Interviewer: How does this 63-residue minibinder sit on its target, a metalloendopeptidase from Parachela?

Target: MDLTRCSFSRVYLRFAIFALIFGFIDAQKNRVPQKWTDGIVPYKISKRFAPAELKLILESLAVISEKTCVKFKPFKGETSFIQISLGMQCQSAIGRTGGAQSLLLARNCLNQRSILRELMHVLGFNDEHLRSDRDQFITVNLNNVGEGDRIFFEKLSDQELPRFGLPYDYDSVLQVPANWKVDPKASPSAVTIVPKAGKGVSQLGRSQTLTHLDINKISSLYGCK

Starting design: MSRAAFYKPRSLESFIAILALQLSELLGRDISREEVREALAEDYTEEEMHAIQKDRAERFDAQ

Designer: Its opening loop puts M1, R3 and F6 around target I94. Its first helix touches target I151 and F152 and sets binder L23 against a hydrophobic helix face. Acids on its second helix pair with target R10 and R14, and its third helix reaches target I21 and R31. All structures and binding effects here are computed, not measured. Each trial makes replacements in the incumbent, the best design so far.

Interviewer: Does K8->S/L21->M/E38->Y impair binding?

Designer: Yes, predicted binding is severely impaired. In the incumbent, L21 rests on target F152 and hydrogen-bonds through its backbone to target Q91, while E38 pairs with target R10. The variant cannot be placed reliably, so the cause stays open.

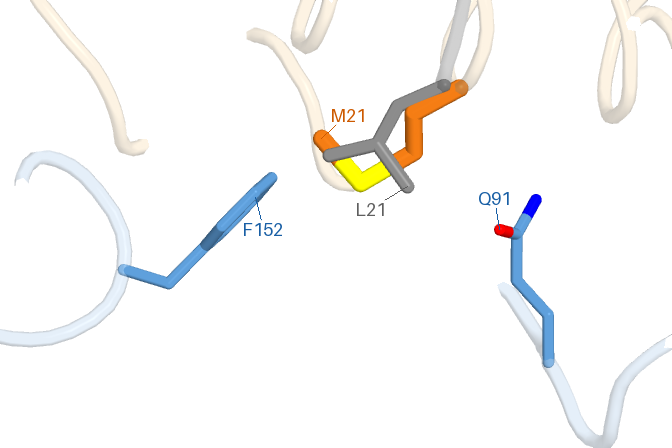
L21->M beside target Q91 and F152, with the old side chain gray, the new one orange and target residues blue. Here and below, any dashes link polar atoms that lie close in one sampled model; the description keeps to bonds found in a majority of the models.

Interviewer: Say whether R10->Y/E25->T/E42->Y raises binding.

Designer: It doesn't; predicted binding drops sharply, with no dependable pose. Binder R10 forms a salt bridge with target E154, and binder E42 with target R10 and R14. Tyrosines cannot keep those charge pairs, which may matter, though E25, against target A93, also changes.

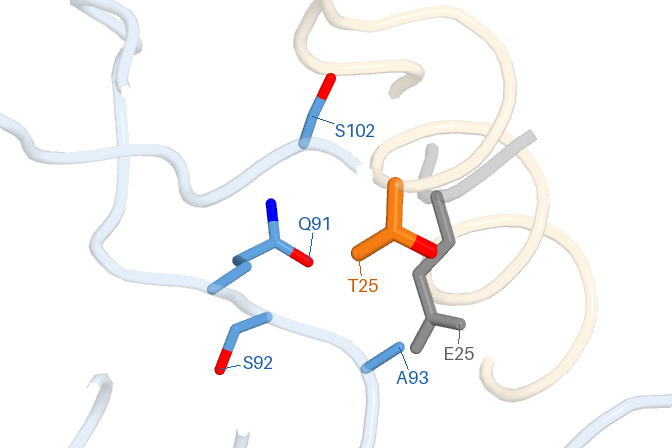
E25->T near target Q91, S92, A93 and S102.

Interviewer: Should I prioritize A5->S/E13->D/L23->E?

Designer: No, predicted binding falls. Binder L23 nestles among target L13, A16, I17 and L20; glutamate loses L20 and brings charge into a greasy patch. Binder D13 also sits near the like charge of target E147. Either could hurt, while position 5 stays peripheral.

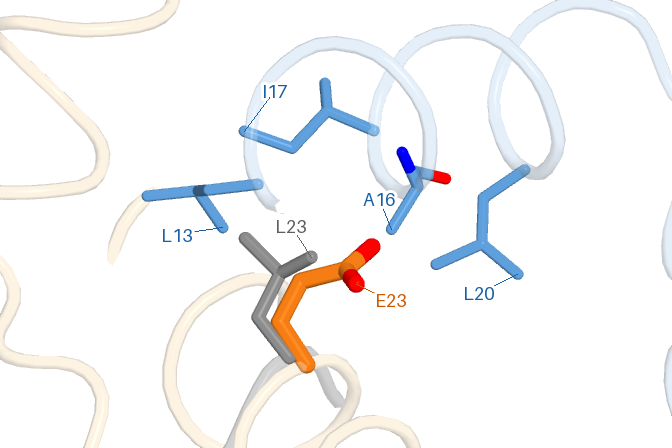
L23->E among target L13, A16, I17 and L20.

Interviewer: Is M1->D/D30->H an improvement or a regression?

Designer: A large predicted regression. Binder M1 lies against target R31 and shares a backbone hydrogen bond with target I94. Binder D30 bonds to the backbone of target M88 and Q89, a role suited to a short carboxylate. The variant has no trustworthy pose to show which change matters.

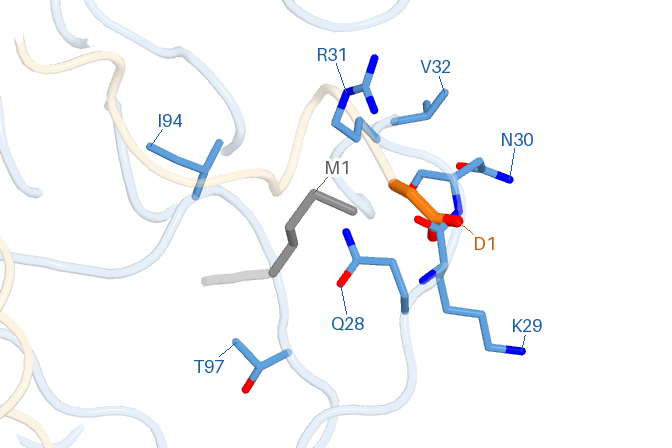
M1->D, laid onto the incumbent's pose, near target R31 and I94.

Interviewer: Gain, loss or no change from S24->D/F60->M?

Designer: A heavy predicted loss. D24 gains a hydrogen bond to target Q89, but M60 only grazes target R31, where phenylalanine packed. Binder R56 also loses its bonds to the target backbone. A flat ring may suit that arginine better than a flexible chain.

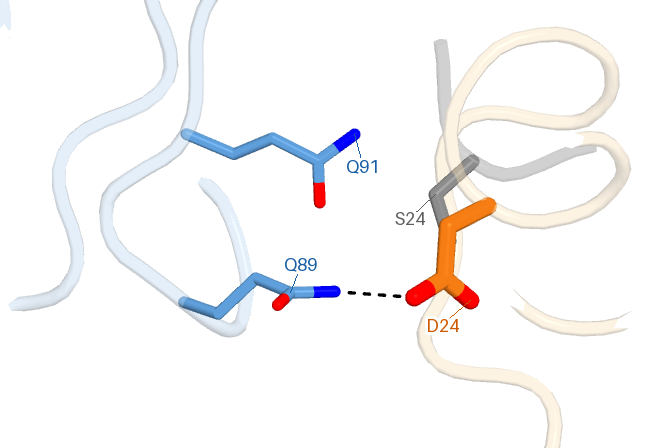
S24->D beside target Q89 and Q91.

Interviewer: Can you tell me whether F6->R/S14->D/E25->D improves or worsens binding?

Designer: It greatly worsens predicted binding, and no credible pose emerges. F6 normally fits among target R31, P33, I94, L156 and E160, and S14 meets target I151. Adding charge beside those hydrophobic residues is plausibly costly, though shortening binder E25 could contribute.

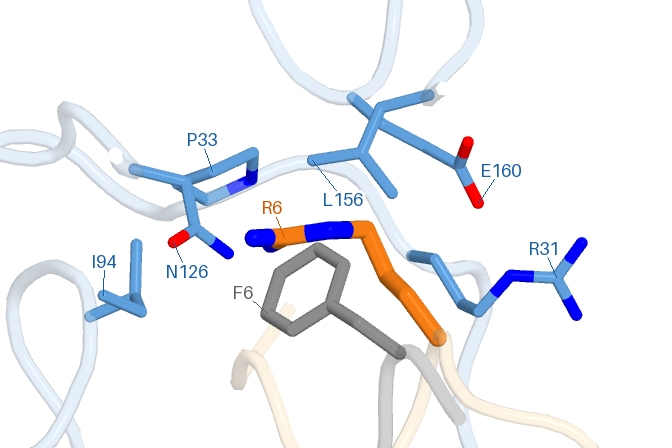
F6->R, overlaid on the incumbent's pose, among target R31, P33, I94, L156 and E160.

Interviewer: Does K8->R/I52->W impair binding?

Designer: No, it improves predicted binding and becomes the incumbent. I52 touched target I21, whereas the broader tryptophan covers both I21 and F22. Binder R8 only brushes the target, and binder R56 loses its bonds to the target backbone. Extra hydrophobic burial is a likely explanation, but neither replacement is tested alone.

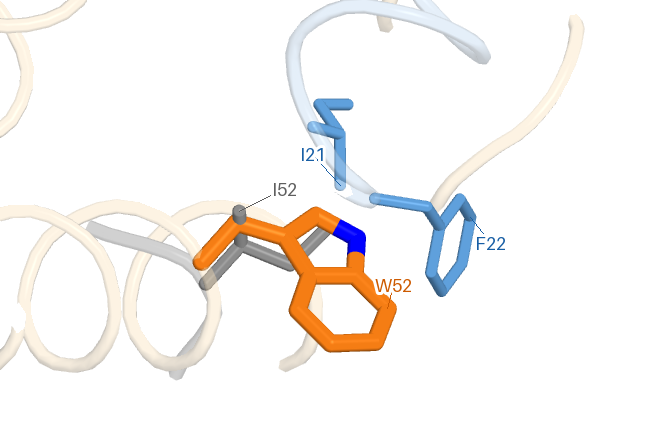
I52->W beside target I21 and F22.

Interviewer: Say whether A5->Y/E25->F/A39->E raises binding.

Designer: It doesn't; modelled binding is far lower. Y5 stays marginal, F25 spreads across target Q91, S92 and A93, and E39 gains salt bridges to target R10 and R14. However, binder M1 lets go of target R31 and I94, so the local gains may come at the opening loop's expense.

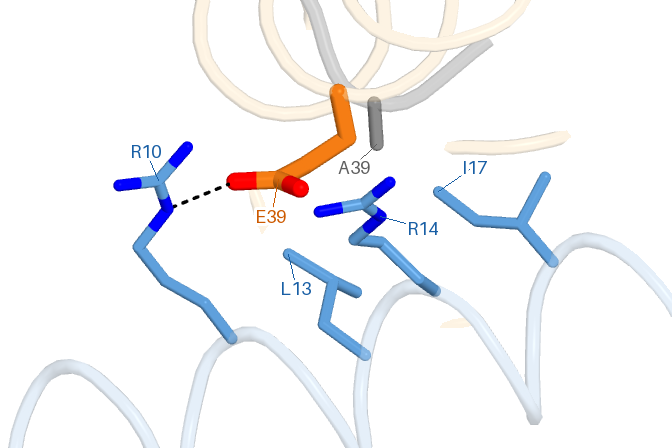
A39->E among target R10, L13, R14 and I17.

Interviewer: Should E25->L/R29->I/R33->N be a priority to make?

Designer: No, expected binding falls. L25 moves to target Q91 and S92, I29 trades a hydrogen bond with target S9 for contact with target F8, and N33 gives up the salt bridge to target D149. The pose shifts too, again detaching binder M1 from target R31 and I94.

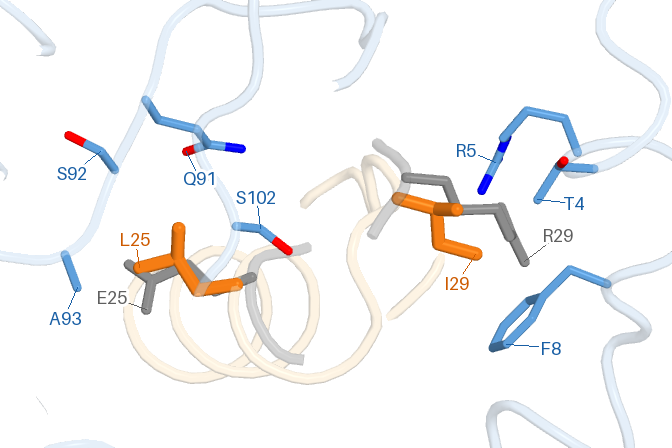
E25->L and R29->I near target F8, Q91, S92 and A93.

Interviewer: Is R3->Y/E42->L/Q63->K an improvement or a regression over the incumbent?

Designer: A steep predicted regression, without a reliable pose. R3 hydrogen-bonds to target H121 and N126 and pairs with D127, while binder Q63 touches target K29. Removing binder E42's salt bridges again accompanies a large loss, which suggests, without proving, that they matter.

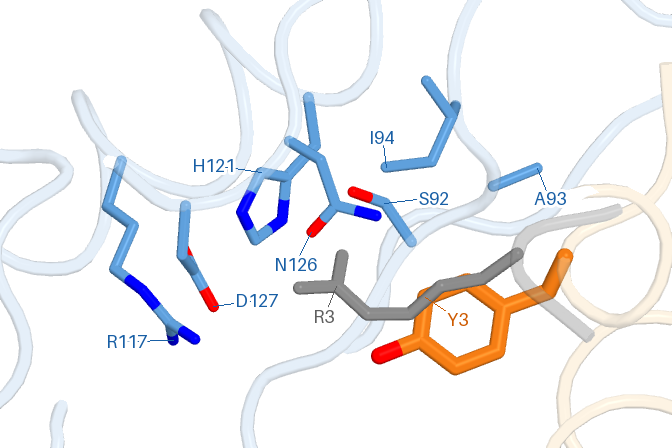
R3->Y near target I94, H121, N126 and D127.

Interviewer: Gain, loss or no change from R3->K/A39->T?

Designer: Essentially no predicted change, so the incumbent stays. K3 keeps target I94 but loses arginine's polar bonds. T39 extends from target L13 to R10, R14 and I17, while binder E42 loses target R14. Either the gains offset the losses, or those bonds matter less than they appear to.

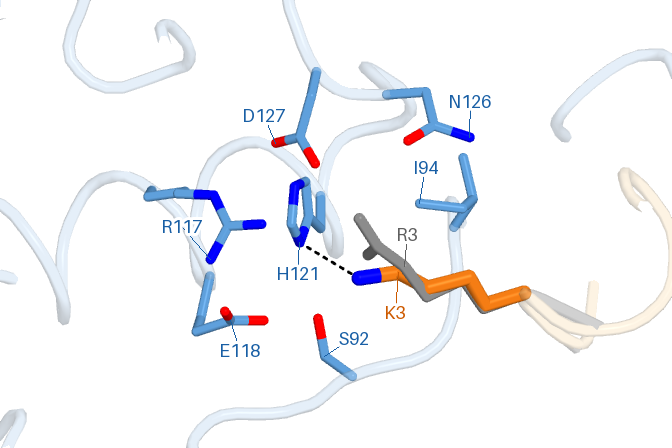
R3->K near target I94, R117, H121 and D127.

Interviewer: Does L21->I/R29->K/E38->D improve or worsen binding?

Designer: It improves predicted binding, and all three carry forward. Binder I21 still meets target F152 and regains the backbone hydrogen bond to target Q91 seen at the start. Yet K29 loses the bond to target S9, D38 the salt bridge to target R10, and binder R3 its pairing with target D127. The contacts don't readily explain the gain.

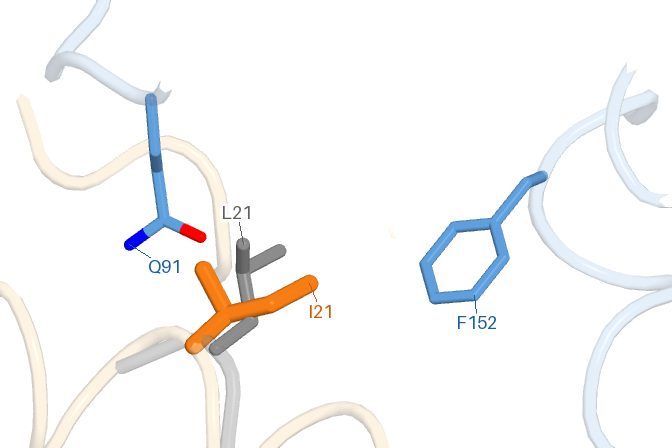
L21->I beside target Q91 and F152.

Interviewer: Does A4->T/I31->V/Y44->E impair binding?

Designer: Yes, badly, in the prediction, and the variant's placement is uncertain. In the incumbent, A4 has no steady partner, I31 leans on target L13, and Y44 skims target F18 and F22. Trimming a hydrophobic contact or putting charge near those rings could be responsible.

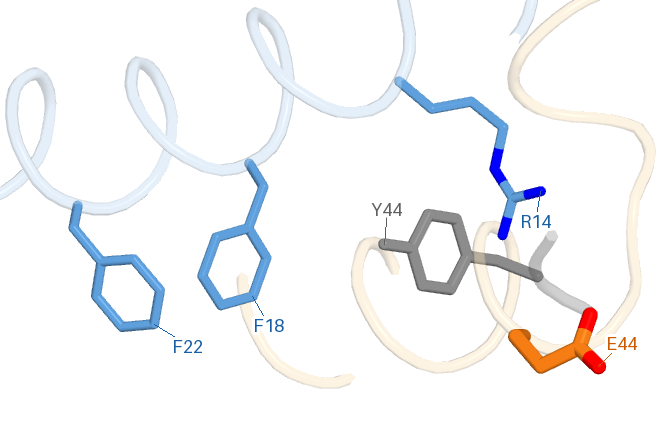
Y44->E near target R14, F18 and F22.

Interviewer: Say whether Y7->R/F60->W raises binding.

Designer: It doesn't; computed binding falls a long way. Y7 lies against target I151 and F152, whereas arginine turns to target L156 and the backbone of E154. W60 keeps contact with target R31 but loses its backbone hydrogen bond. Binder M1 and F6 also shed contacts, suggesting a disturbed opening loop.

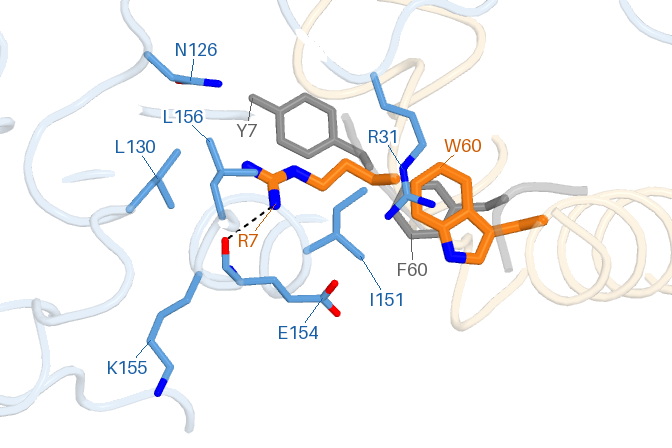
Y7->R and F60->W with target R31, I151, E154 and L156.

Interviewer: Should I prioritize E25->T/K29->N?

Designer: No, predicted binding falls sharply. T25 scarcely reaches target A93, where glutamate packed, and position 29 remains marginal. Binder R3 loses its bonds to target H121 and N126. Threonine's poor helix propensity might contribute, but the local changes seem small for such a drop.

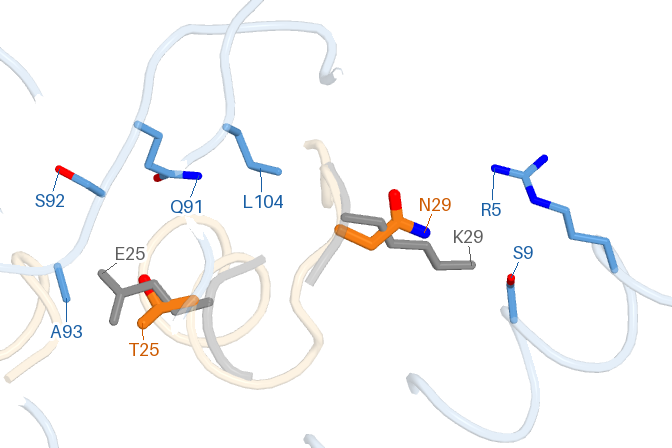
E25->T and K29->N near target R5, S9, A93 and L104.

Interviewer: Is D30->M/V36->M/D38->E an improvement or a regression?

Designer: A major predicted regression. M30 touches target M88 and Q89 without aspartate's hydrogen bonds. M36 gains packing against target I17, E38 finds no steady partner, and binder R3 loses contacts. Losing the aspartate is a plausible cause, consistent with the earlier histidine variant, though neither isolates it.

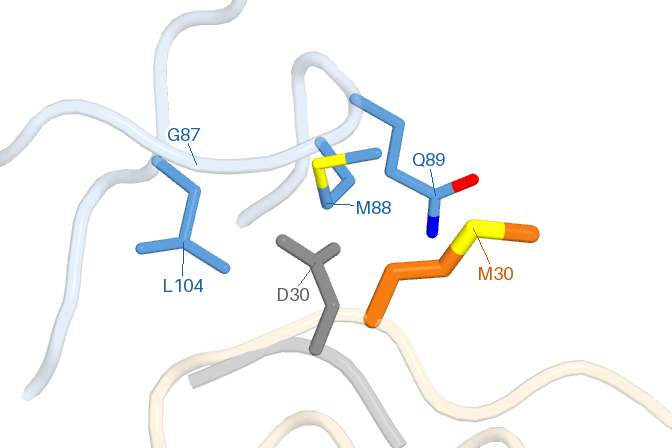
D30->M beside target G87, M88, Q89 and L104.

Interviewer: Which design comes out best overall?

Designer: The one carrying K8->R/L21->I/R29->K/E38->D/I52->W, which has a confidently modelled interface and better predicted binding than the start.

Final design: MSRAAFYRPRSLESFIAILAIQLSELLGKDISREEVRDALAEDYTEEEMHAWQKDRAERFDAQ

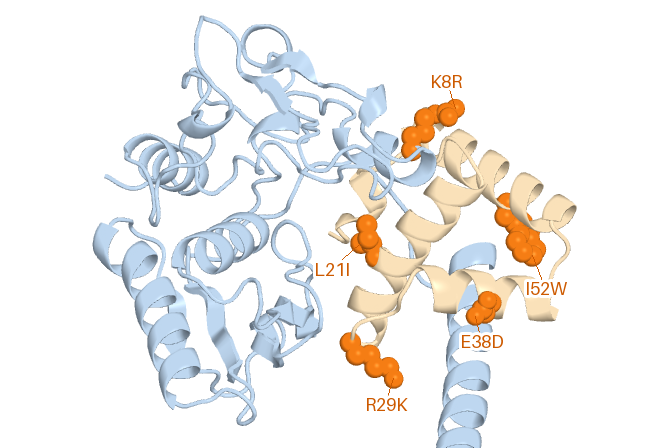
The final complex, with the target pale blue, the binder pale orange and side chains that differ from the start as orange spheres.

Interviewer: What does this target want from a binder?

Designer: The predictions favor hydrophobic side chains on its nonpolar patches: binder M1 and F6 around target R31 and I94, binder Y7 and I21 against target F152, binder L23 on the target helix from L13 to L20, and binder W52 over target I21. They also favor keeping F60 beside target R31.

Among polar contacts, they favor a short hydrogen-bond acceptor, D30, at target M88 and Q89, and an acid, E42, facing target R10 and R14. Binder R10 and R33 supply positive charge for target E154 and D149, and position 3 tolerates lysine for arginine, at least alongside T39.

They argue against adding charge at binder positions 6, 7 and 23, dislodging the opening loop, or replacing E25, since every variant that does so fares worse. These replacements all come in groups, so each preference is an inference. Judge the whole interface, because a new salt bridge can accompany a large predicted loss, and a lost one a gain.